Biochemist: The target is a CSD domain-containing protein: MKEVEVVIVPSFGCDTSGKPKETGKVKWFNHSKGFGFITPDAGGKEVFFHFSAVQGINTAKEGDKVQYDLCINEKGTSAGIVHIIK

The starting minibinder is: SSEDEEKIARIIRLLKELLKILEKLKEEDSENVRKVADIVKTILNYLEENRPDIPFVKDLIDAIAEKVEEKGIDDPEVKETLKKIFRIANS

Structure prediction before any mutation:
């Protein structure tokens, strides 16, 4: 018996559907704790991201160029989906 | 909670003190100290703009302590200030 399971991966309370993609660089990433911050190309405050938001490889390093969805809620601002680009 | 908010406010004050200590140290080893100071500034901005819970605040503090060790910063004021911050976070 096979069922189609829709696995909803928890995000930081963000609907990224239809939002413009942002770009930036990883300012810093802590491998032991699994989080880091992005410096937006457009300027402004650094954006928090968790490693689970990084598609494919679930990690990052200082200097990686990224495209991400911005997530803003009552707890603050974070990146919802992060793609490392070359 | 109001207790958690007070802890975070105390931690923010001590992180600002840590940043001042790091700014004084920049002239001796400017690249390594600057990298640590940048992380402290980023975390301060995050704490002032967001509502993290205490476990995540501890993770942020741990990240600072790891960077201090990685960059070989052994200044006693830096170490003592970090100890104060950890005591508040764990209290």
């Amino acid at each position: 018996m096979k069922e189609v399971e829709v696995v909803i991966v928890p995000s930081f309370g963000c609907d990224t559907s239809g939002k413009p993609k942002e770009t930036g660089k990883v300012k810093w990433f802590n491998h032991s704790k699994g989080f880091g911050f992005i410096t937006p190309d457009a300027g402004g405050k650094e954006v928090f991201f968790h490693f689970s938001a990084v598609q494919g490889i679930n990690t990052a390093k200082e200097g990686d160029k990224v495209q991400y969805d911005l997530c803003i809620n009552e707890k603050g601002t974070s990146a919802g989906i992060v793609h490392i680009i070359k | 909670s109001s207790e958690d908010e007070e802890k975070i406010a105390r931690i923010i004050r001590l992180l600002k003190e840590l940043l001042k200590i790091l700014e004084k140290l920049k002239e001796e080893d400017s690249e390594n100290v600057r990298k640590v100071a940048d992380i402290v500034k980023t975390i301060l901005n995050y704490l002032e703009e967001n509502r993290p819970d205490i476990p995540f605040v501890k993770d942020l503090i741990d990240a600072i302590a790891e960077k201090v060790e990685e960059k070989g910063i052994d200044d006693p004021e830096v170490k003592e200030t970090l100890k104060k911050i950890f005591r508040i976070a764990n209290s």

All structures and outcomes here come from computation, not experiment.

In the binder, Asn45 grazes the target's Glu46, and Phe56 rests against its Phe35 and Phe48. Say whether p.Asn45Thr with p.Phe56Met raises predicted binding.

Structural biologist: It does, and this becomes the baseline. Thr45 meets the target's Lys45, while Met56 keeps only Phe48. The binder's Arg51 also settles against target Lys75. A flexible methionine may ease the fit, but either mutation could be responsible.

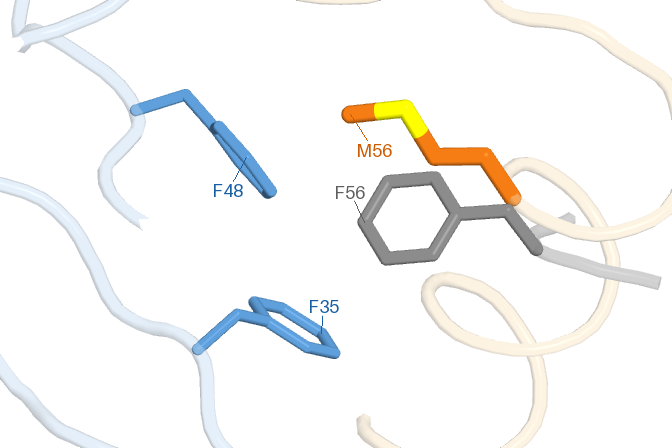
The binder's p.Phe56Met beside target Phe35 and Phe48, with the old side chain gray, the new orange and target residues blue. Only one of the repeated predictions is pictured each time, with dashes for its possible hydrogen bonds; the description keeps to bonds found in a majority of the models.

Biochemist: Loop residue Asn50 touches target Gly76 and hydrogen-bonds to the Thr77 backbone; Glu66 hydrogen-bonds to target Asn30 and Ser32. Is p.Asn50Tyr with p.Glu66Gly predicted to be beneficial, detrimental or neutral?

Structural biologist: Strongly detrimental. No reliable binding arrangement emerges. Tyrosine may crowd the loop, while glycine removes a hydrogen-bonding side chain and could loosen helix 3.

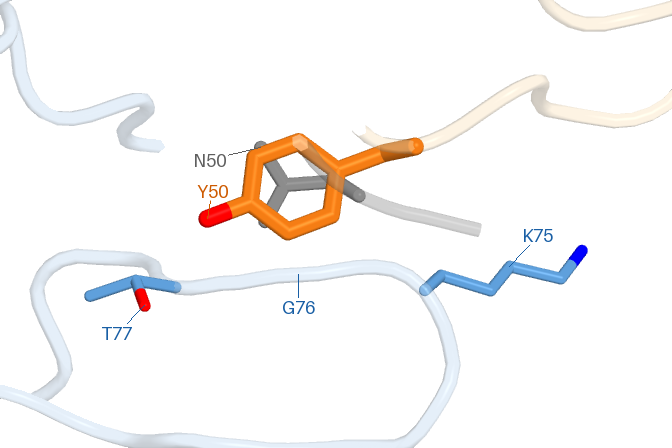
The binder's p.Asn50Tyr near target Lys75, Gly76 and Thr77.

Biochemist: On helix 2, Ile39 contacts target Trp28, and Thr42 contacts target Phe37 and Glu46. After p.Ile39Val and p.Thr42Ser, is predicted binding more or less avid?

Structural biologist: More avid, so both carry forward. Val39 keeps Trp28, while Ser42 touches Trp28 and Phe37 and hydrogen-bonds to the target's Lys27, Trp28 and Glu46. Smaller side chains may let the helix sit closer.

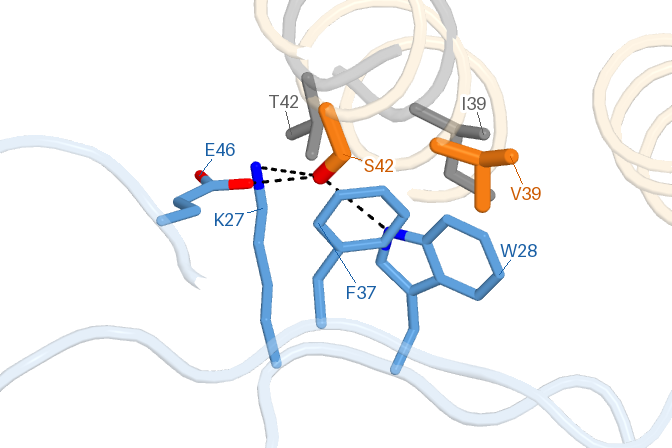
The binder's p.Thr42Ser and p.Ile39Val with target Lys27, Trp28, Phe37 and Glu46.

Biochemist: Ile43 leans on target Trp28, and Tyr46 on target Phe37 and Phe48. Is p.Ile43Trp with p.Tyr46Val predicted to outperform the baseline?

Structural biologist: No, it falls far short, and the binder cannot be placed with confidence. Tryptophan may be too bulky, and valine too short to cover two aromatic rings.

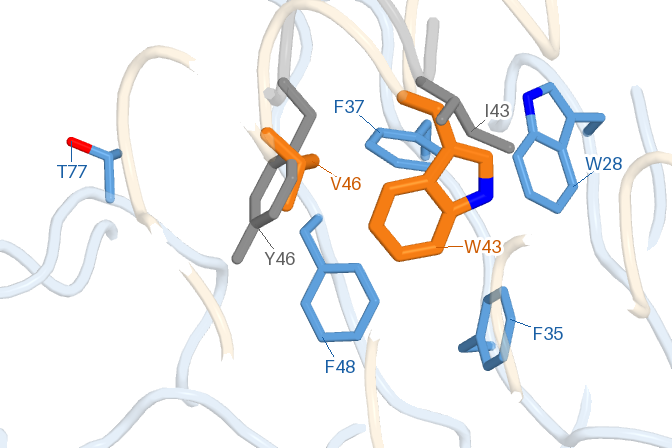
The binder's p.Ile43Trp and p.Tyr46Val near target Trp28, Phe37 and Phe48.

Biochemist: Back to Asn50, beside target Gly76 and Thr77, and Glu66, bonded to target Asn30 and Ser32. Do p.Asn50Val and p.Glu66Asp raise predicted binding?

Structural biologist: They don't; it is flat, and the baseline stays. Val50 touches the target's Lys75 instead, and Asp66 retains the Asn30 bond. A compact loop residue and a shorter acid seem sufficient.

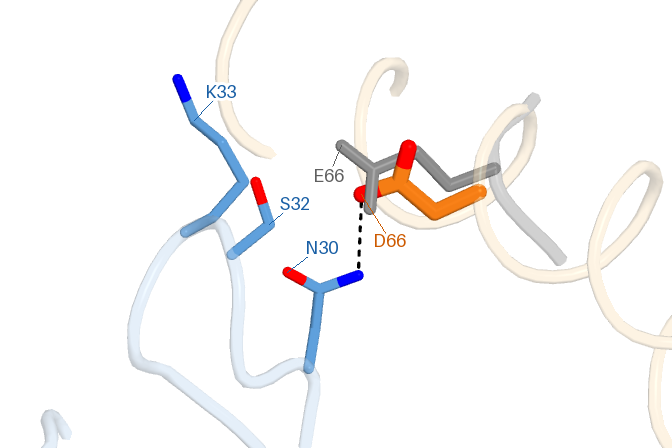
The binder's p.Glu66Asp with target Asn30, Ser32 and Lys33.

Biochemist: Asn50 and Arg51 bond to the target backbone at Thr77 and Lys75, and Asp59 forms a salt bridge with target Lys33. How would you label p.Asn50Ser, p.Arg51Met and p.Asp59Tyr together?

Structural biologist: Neutral, by prediction. Met51 has no lasting contact, but Ser50 bonds to the Lys75 backbone. Tyr59 bonds to the Lys33 backbone and touches target Phe35. Gains may offset losses.

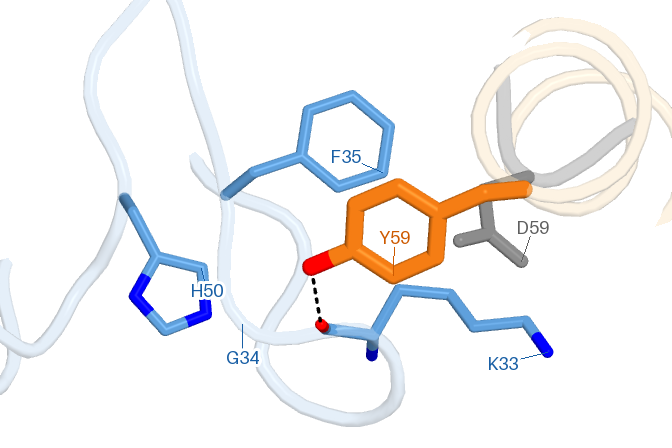
The binder's p.Asp59Tyr near target Lys33 and Phe35.

Biochemist: Ser42 bonds to target Lys27, Trp28 and Glu46, and Ala63 nestles against target Trp28, Asn30 and Phe35. After p.Ser42Ala and p.Ala63Trp, does the binder hold more or less avidly?

Structural biologist: Much less avidly, the predictions suggest. Trp63 additionally reaches the target's Gly36 and Phe37, but Ala42 loses serine's hydrogen bonds, and binder Lys35 loses its salt bridge to target Glu62. The missing hydroxyl or the added bulk could be responsible.

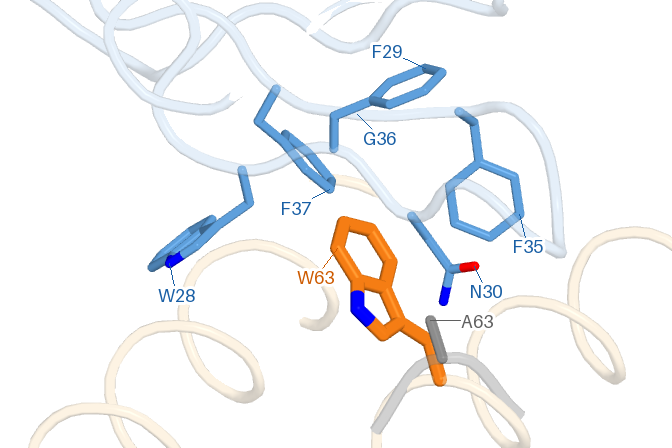
The binder's p.Ala63Trp among target Trp28, Asn30, Phe35 and Phe37.

Biochemist: Asn50 adjoins target Gly76 and Thr77, Asp53 brushes target Lys75, and Glu66 bonds to target Asn30 and Ser32. Does combining p.Asn50His, p.Asp53Glu and p.Glu66Lys beat the baseline?

Structural biologist: No, predicted binding is far weaker. His50 bonds to the Lys75 and Thr77 backbone, but binder Arg51 loses its backbone bond, Glu53 makes no stable contact, and Lys66 only skims its partners. Again, a ring at 50 or losing the acid at 66 may hurt.

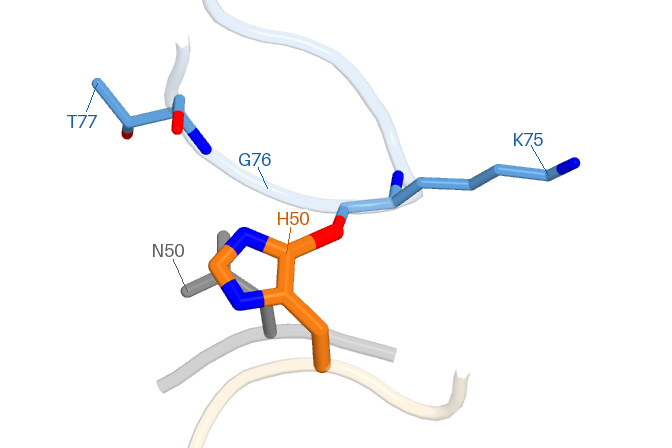
The binder's p.Asn50His with target Lys75, Gly76 and Thr77.

Biochemist: Leu60 touches target Phe35, and Ala63 touches target Trp28, Asn30 and Phe35. Say whether p.Leu60Phe with p.Ala63Glu raises predicted binding.

Structural biologist: It lowers it sharply. Phe60 adds the target's Phe48, and Glu63 a hydrogen bond to Asn30, so contacts alone don't explain it. Burying a charge against aromatic rings may be costly.

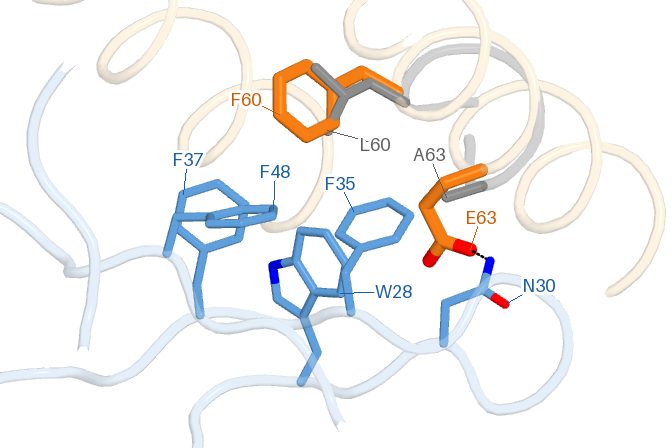
The binder's p.Ala63Glu and p.Leu60Phe near target Trp28, Asn30, Phe35 and Phe48.

Biochemist: Glu49 and Asp59 form salt bridges with target Lys45 and Lys33, respectively. What label fits p.Glu49Asp with p.Asp59Lys?

Structural biologist: Predicted neutral. Asp49 keeps its bridge, while Lys59 merely brushes the target's Lys33 and Phe35. The bridge at 59 seems dispensable, perhaps because binder Asp62 also pairs with Lys33.

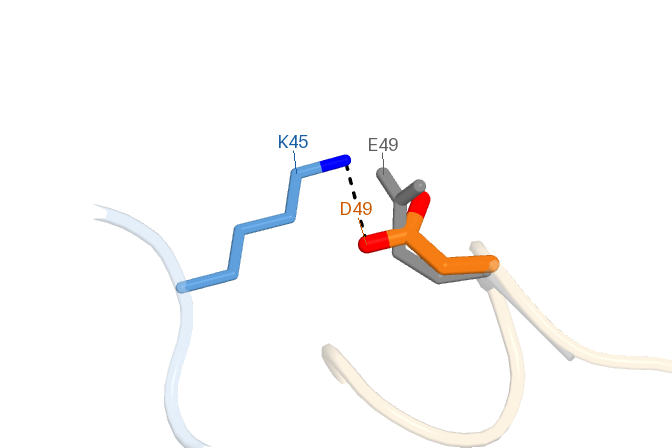
The binder's p.Glu49Asp beside target Lys45.

Biochemist: Met56 contacts target Phe48, Leu60 contacts target Phe35, and Lys67 has no regular partner. After p.Met56Gln, p.Leu60Met and p.Lys67Glu, is binding more or less avid?

Structural biologist: More avid, as modelled, and this is the new baseline. Met60 spans Phe35 and Phe48, Gln56 grazes the target's Phe48 and Lys75, and Glu67 remains unpartnered. Methionine may take over covering Phe48, and an acid may suit this lysine-rich face, but no mutation is isolated.

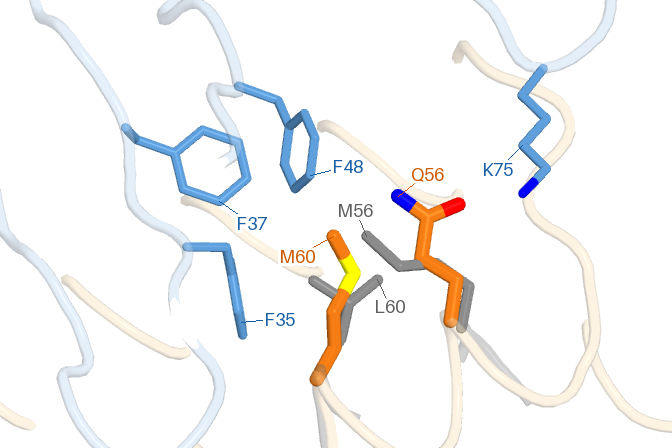
The binder's p.Leu60Met and p.Met56Gln near target Phe35, Phe48 and Lys75.

Biochemist: Val39 and Ile43 touch target Trp28, and Asp59 pairs with target Lys33. Do p.Val39Leu, p.Ile43Met and p.Asp59His together outperform the baseline?

Structural biologist: No, they are predicted to underperform badly. Leu39 keeps Trp28, Met43 also reaches the target's Phe35 and Phe37, and His59 touches Lys33 without a bridge. Binder Ser42 loses its Trp28 bond, suggesting that longer side chains displace helix 2.

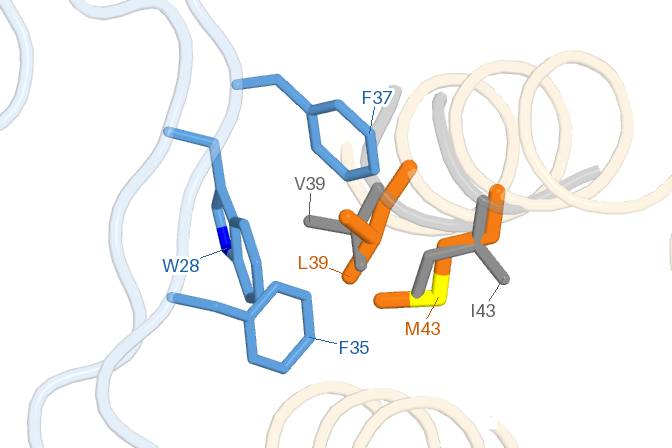
The binder's p.Ile43Met and p.Val39Leu with target Trp28, Phe35 and Phe37.

Biochemist: Asp38 lies against target Lys27, and Glu49 pairs with target Lys45. Do p.Asp38Ser and p.Glu49Gln raise predicted binding?

Structural biologist: No, it stays level. Ser38 hydrogen-bonds to Lys27, and Gln49 touches Lys45 without a bridge. Uncharged polar groups apparently suffice here.

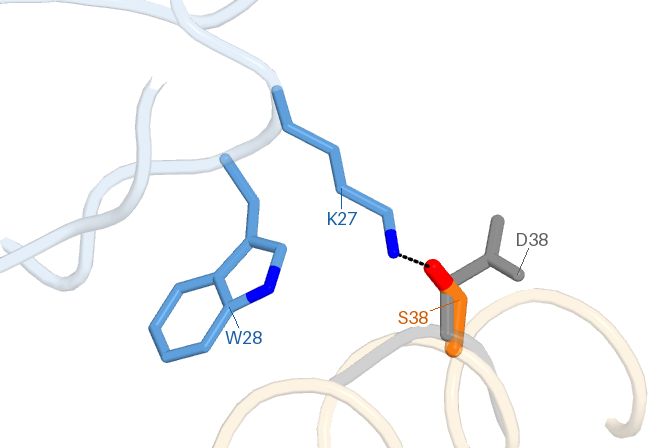
The binder's p.Asp38Ser near target Lys27 and Trp28.

Biochemist: Ile43 meets target Trp28, while Met60 covers target Phe35 and Phe48. Is p.Ile43Met with p.Met60Leu beneficial, detrimental or neutral?

Structural biologist: Very detrimental, by prediction. Met43 again spreads to the target's Phe35 and Phe37, binder Ser42 loses Trp28, and Leu60 gives up Phe48. The repeated pattern implicates Met43, though uncovering Phe48 may contribute.

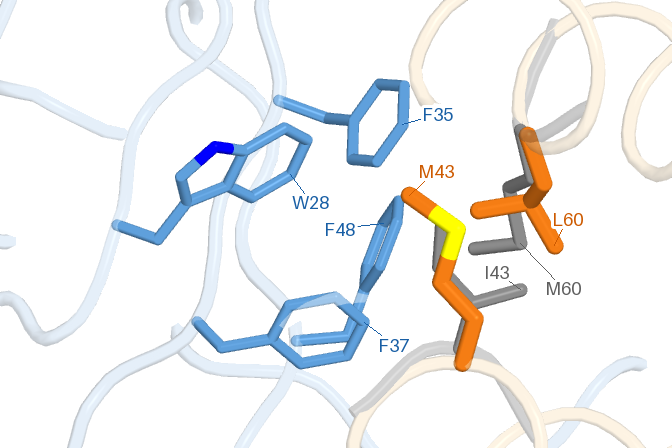
The binder's p.Ile43Met and p.Met60Leu with target Trp28, Phe35, Phe37 and Phe48.

Biochemist: Asp38 touches target Lys27, Val39 touches target Trp28, and Gln56 skims target Phe48 and Lys75. After p.Asp38Ser, p.Val39Thr and p.Gln56Thr, is predicted binding more or less avid?

Structural biologist: Less avid. Ser38 bonds to Lys27, Thr39 keeps Trp28, and Thr56 loses steady contact. Since Ser38 appeared tolerable earlier, suspicion falls on the threonines; a hydroxyl at 39 may suit the tryptophan ring poorly.

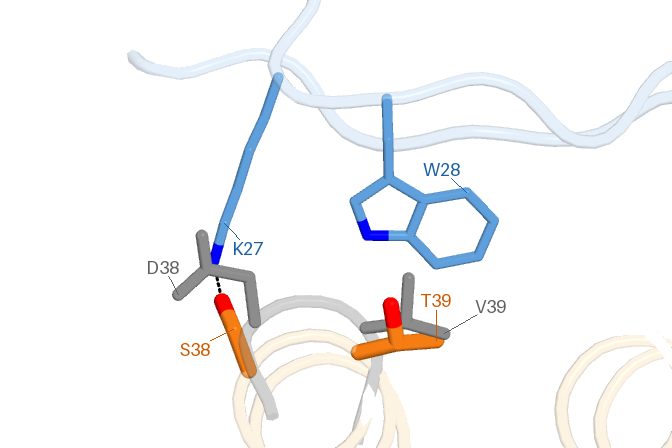
The binder's p.Asp38Ser and p.Val39Thr beside target Lys27 and Trp28.

Biochemist: Tyr46 covers target Phe37 and Phe48; Arg51 lies along target Lys75, bonded backbone to backbone. Does p.Tyr46Phe with p.Arg51Glu outperform the baseline?

Structural biologist: No, it is predicted to underperform. Phe46 keeps both rings, and Glu51 keeps the backbone bond but no longer lies along Lys75. That loss or tyrosine's missing hydroxyl might matter, though the contacts don't settle it.

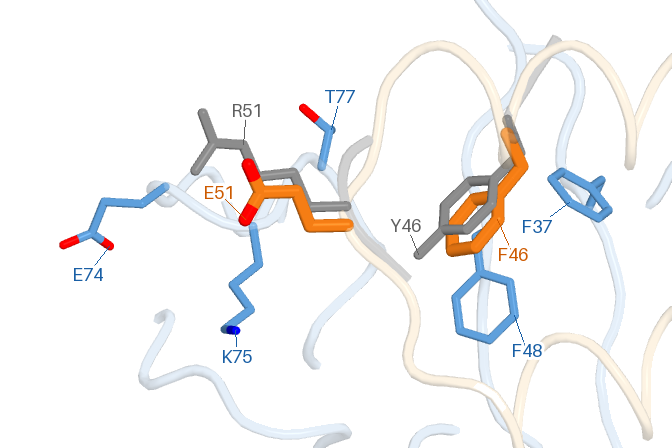
The binder's p.Tyr46Phe and p.Arg51Glu near target Phe37, Phe48, Glu74 and Lys75.

Biochemist: Arg51 engages target Lys75, and Ala63 touches target Asn30 and Phe35. Do p.Arg51Ile and p.Ala63Gly raise predicted binding?

Structural biologist: They lower it. Ile51 preserves the Lys75 contacts, but Gly63 only skims the target's Trp28 and Asn30, and binder Ser42 loses its Trp28 bond. Alanine's methyl probably fills a small space and steadies the helix.

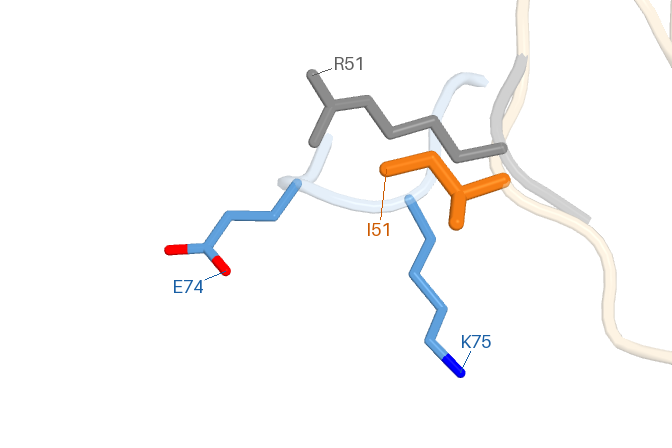
The binder's p.Arg51Ile beside target Glu74 and Lys75.

Biochemist: Which design is best overall?

Structural biologist: The one carrying p.Ile39Val, p.Thr42Ser, p.Asn45Thr, p.Phe56Gln, p.Leu60Met and p.Lys67Glu, with a confidently modelled interface and predicted binding far above the start: SSEDEEKIARIIRLLKELLKILEKLKEEDSENVRKVADVVKSILTYLEENRPDIPQVKDMIDAIAEEVEEKGIDDPEVKETLKKIFRIANS

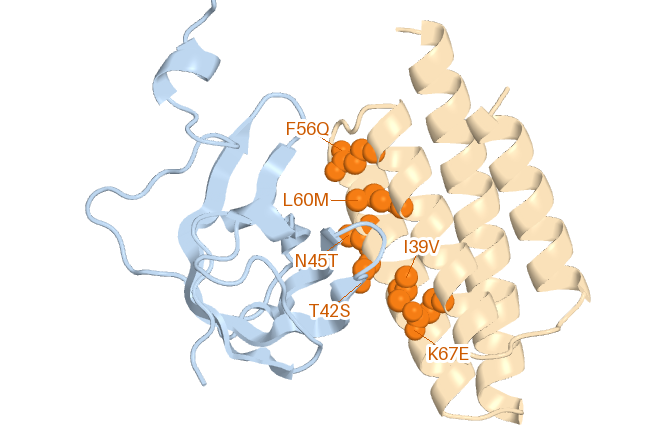
The final complex, with the target pale blue, the binder pale orange and side chains differing from the start as orange spheres.

Biochemist: What does this target want from a binder?

Structural biologist: The predictions favor closely fitted cover for its aromatic patch of Trp28, Phe35, Phe37 and Phe48. On the binder, that means compact, branched Val39 and Ile43, a hydrogen-bonding Ser42, an aromatic Tyr46, a flexible Met60 and a small Ala63.

Around that core, they favor a compact residue at binder position 50, a backbone bond from 51 to target Lys75, and an acid at 66 facing target Asn30. Charges at binder positions 38, 49 and 59 seem negotiable.

Although the mutations came in combinations, the predictions argue against larger side chains at 39 and 43, rings at 50, and bulk, charge or glycine at 63. Extra contacts appear to be a poor trade when they disturb the fit around the target's Trp28.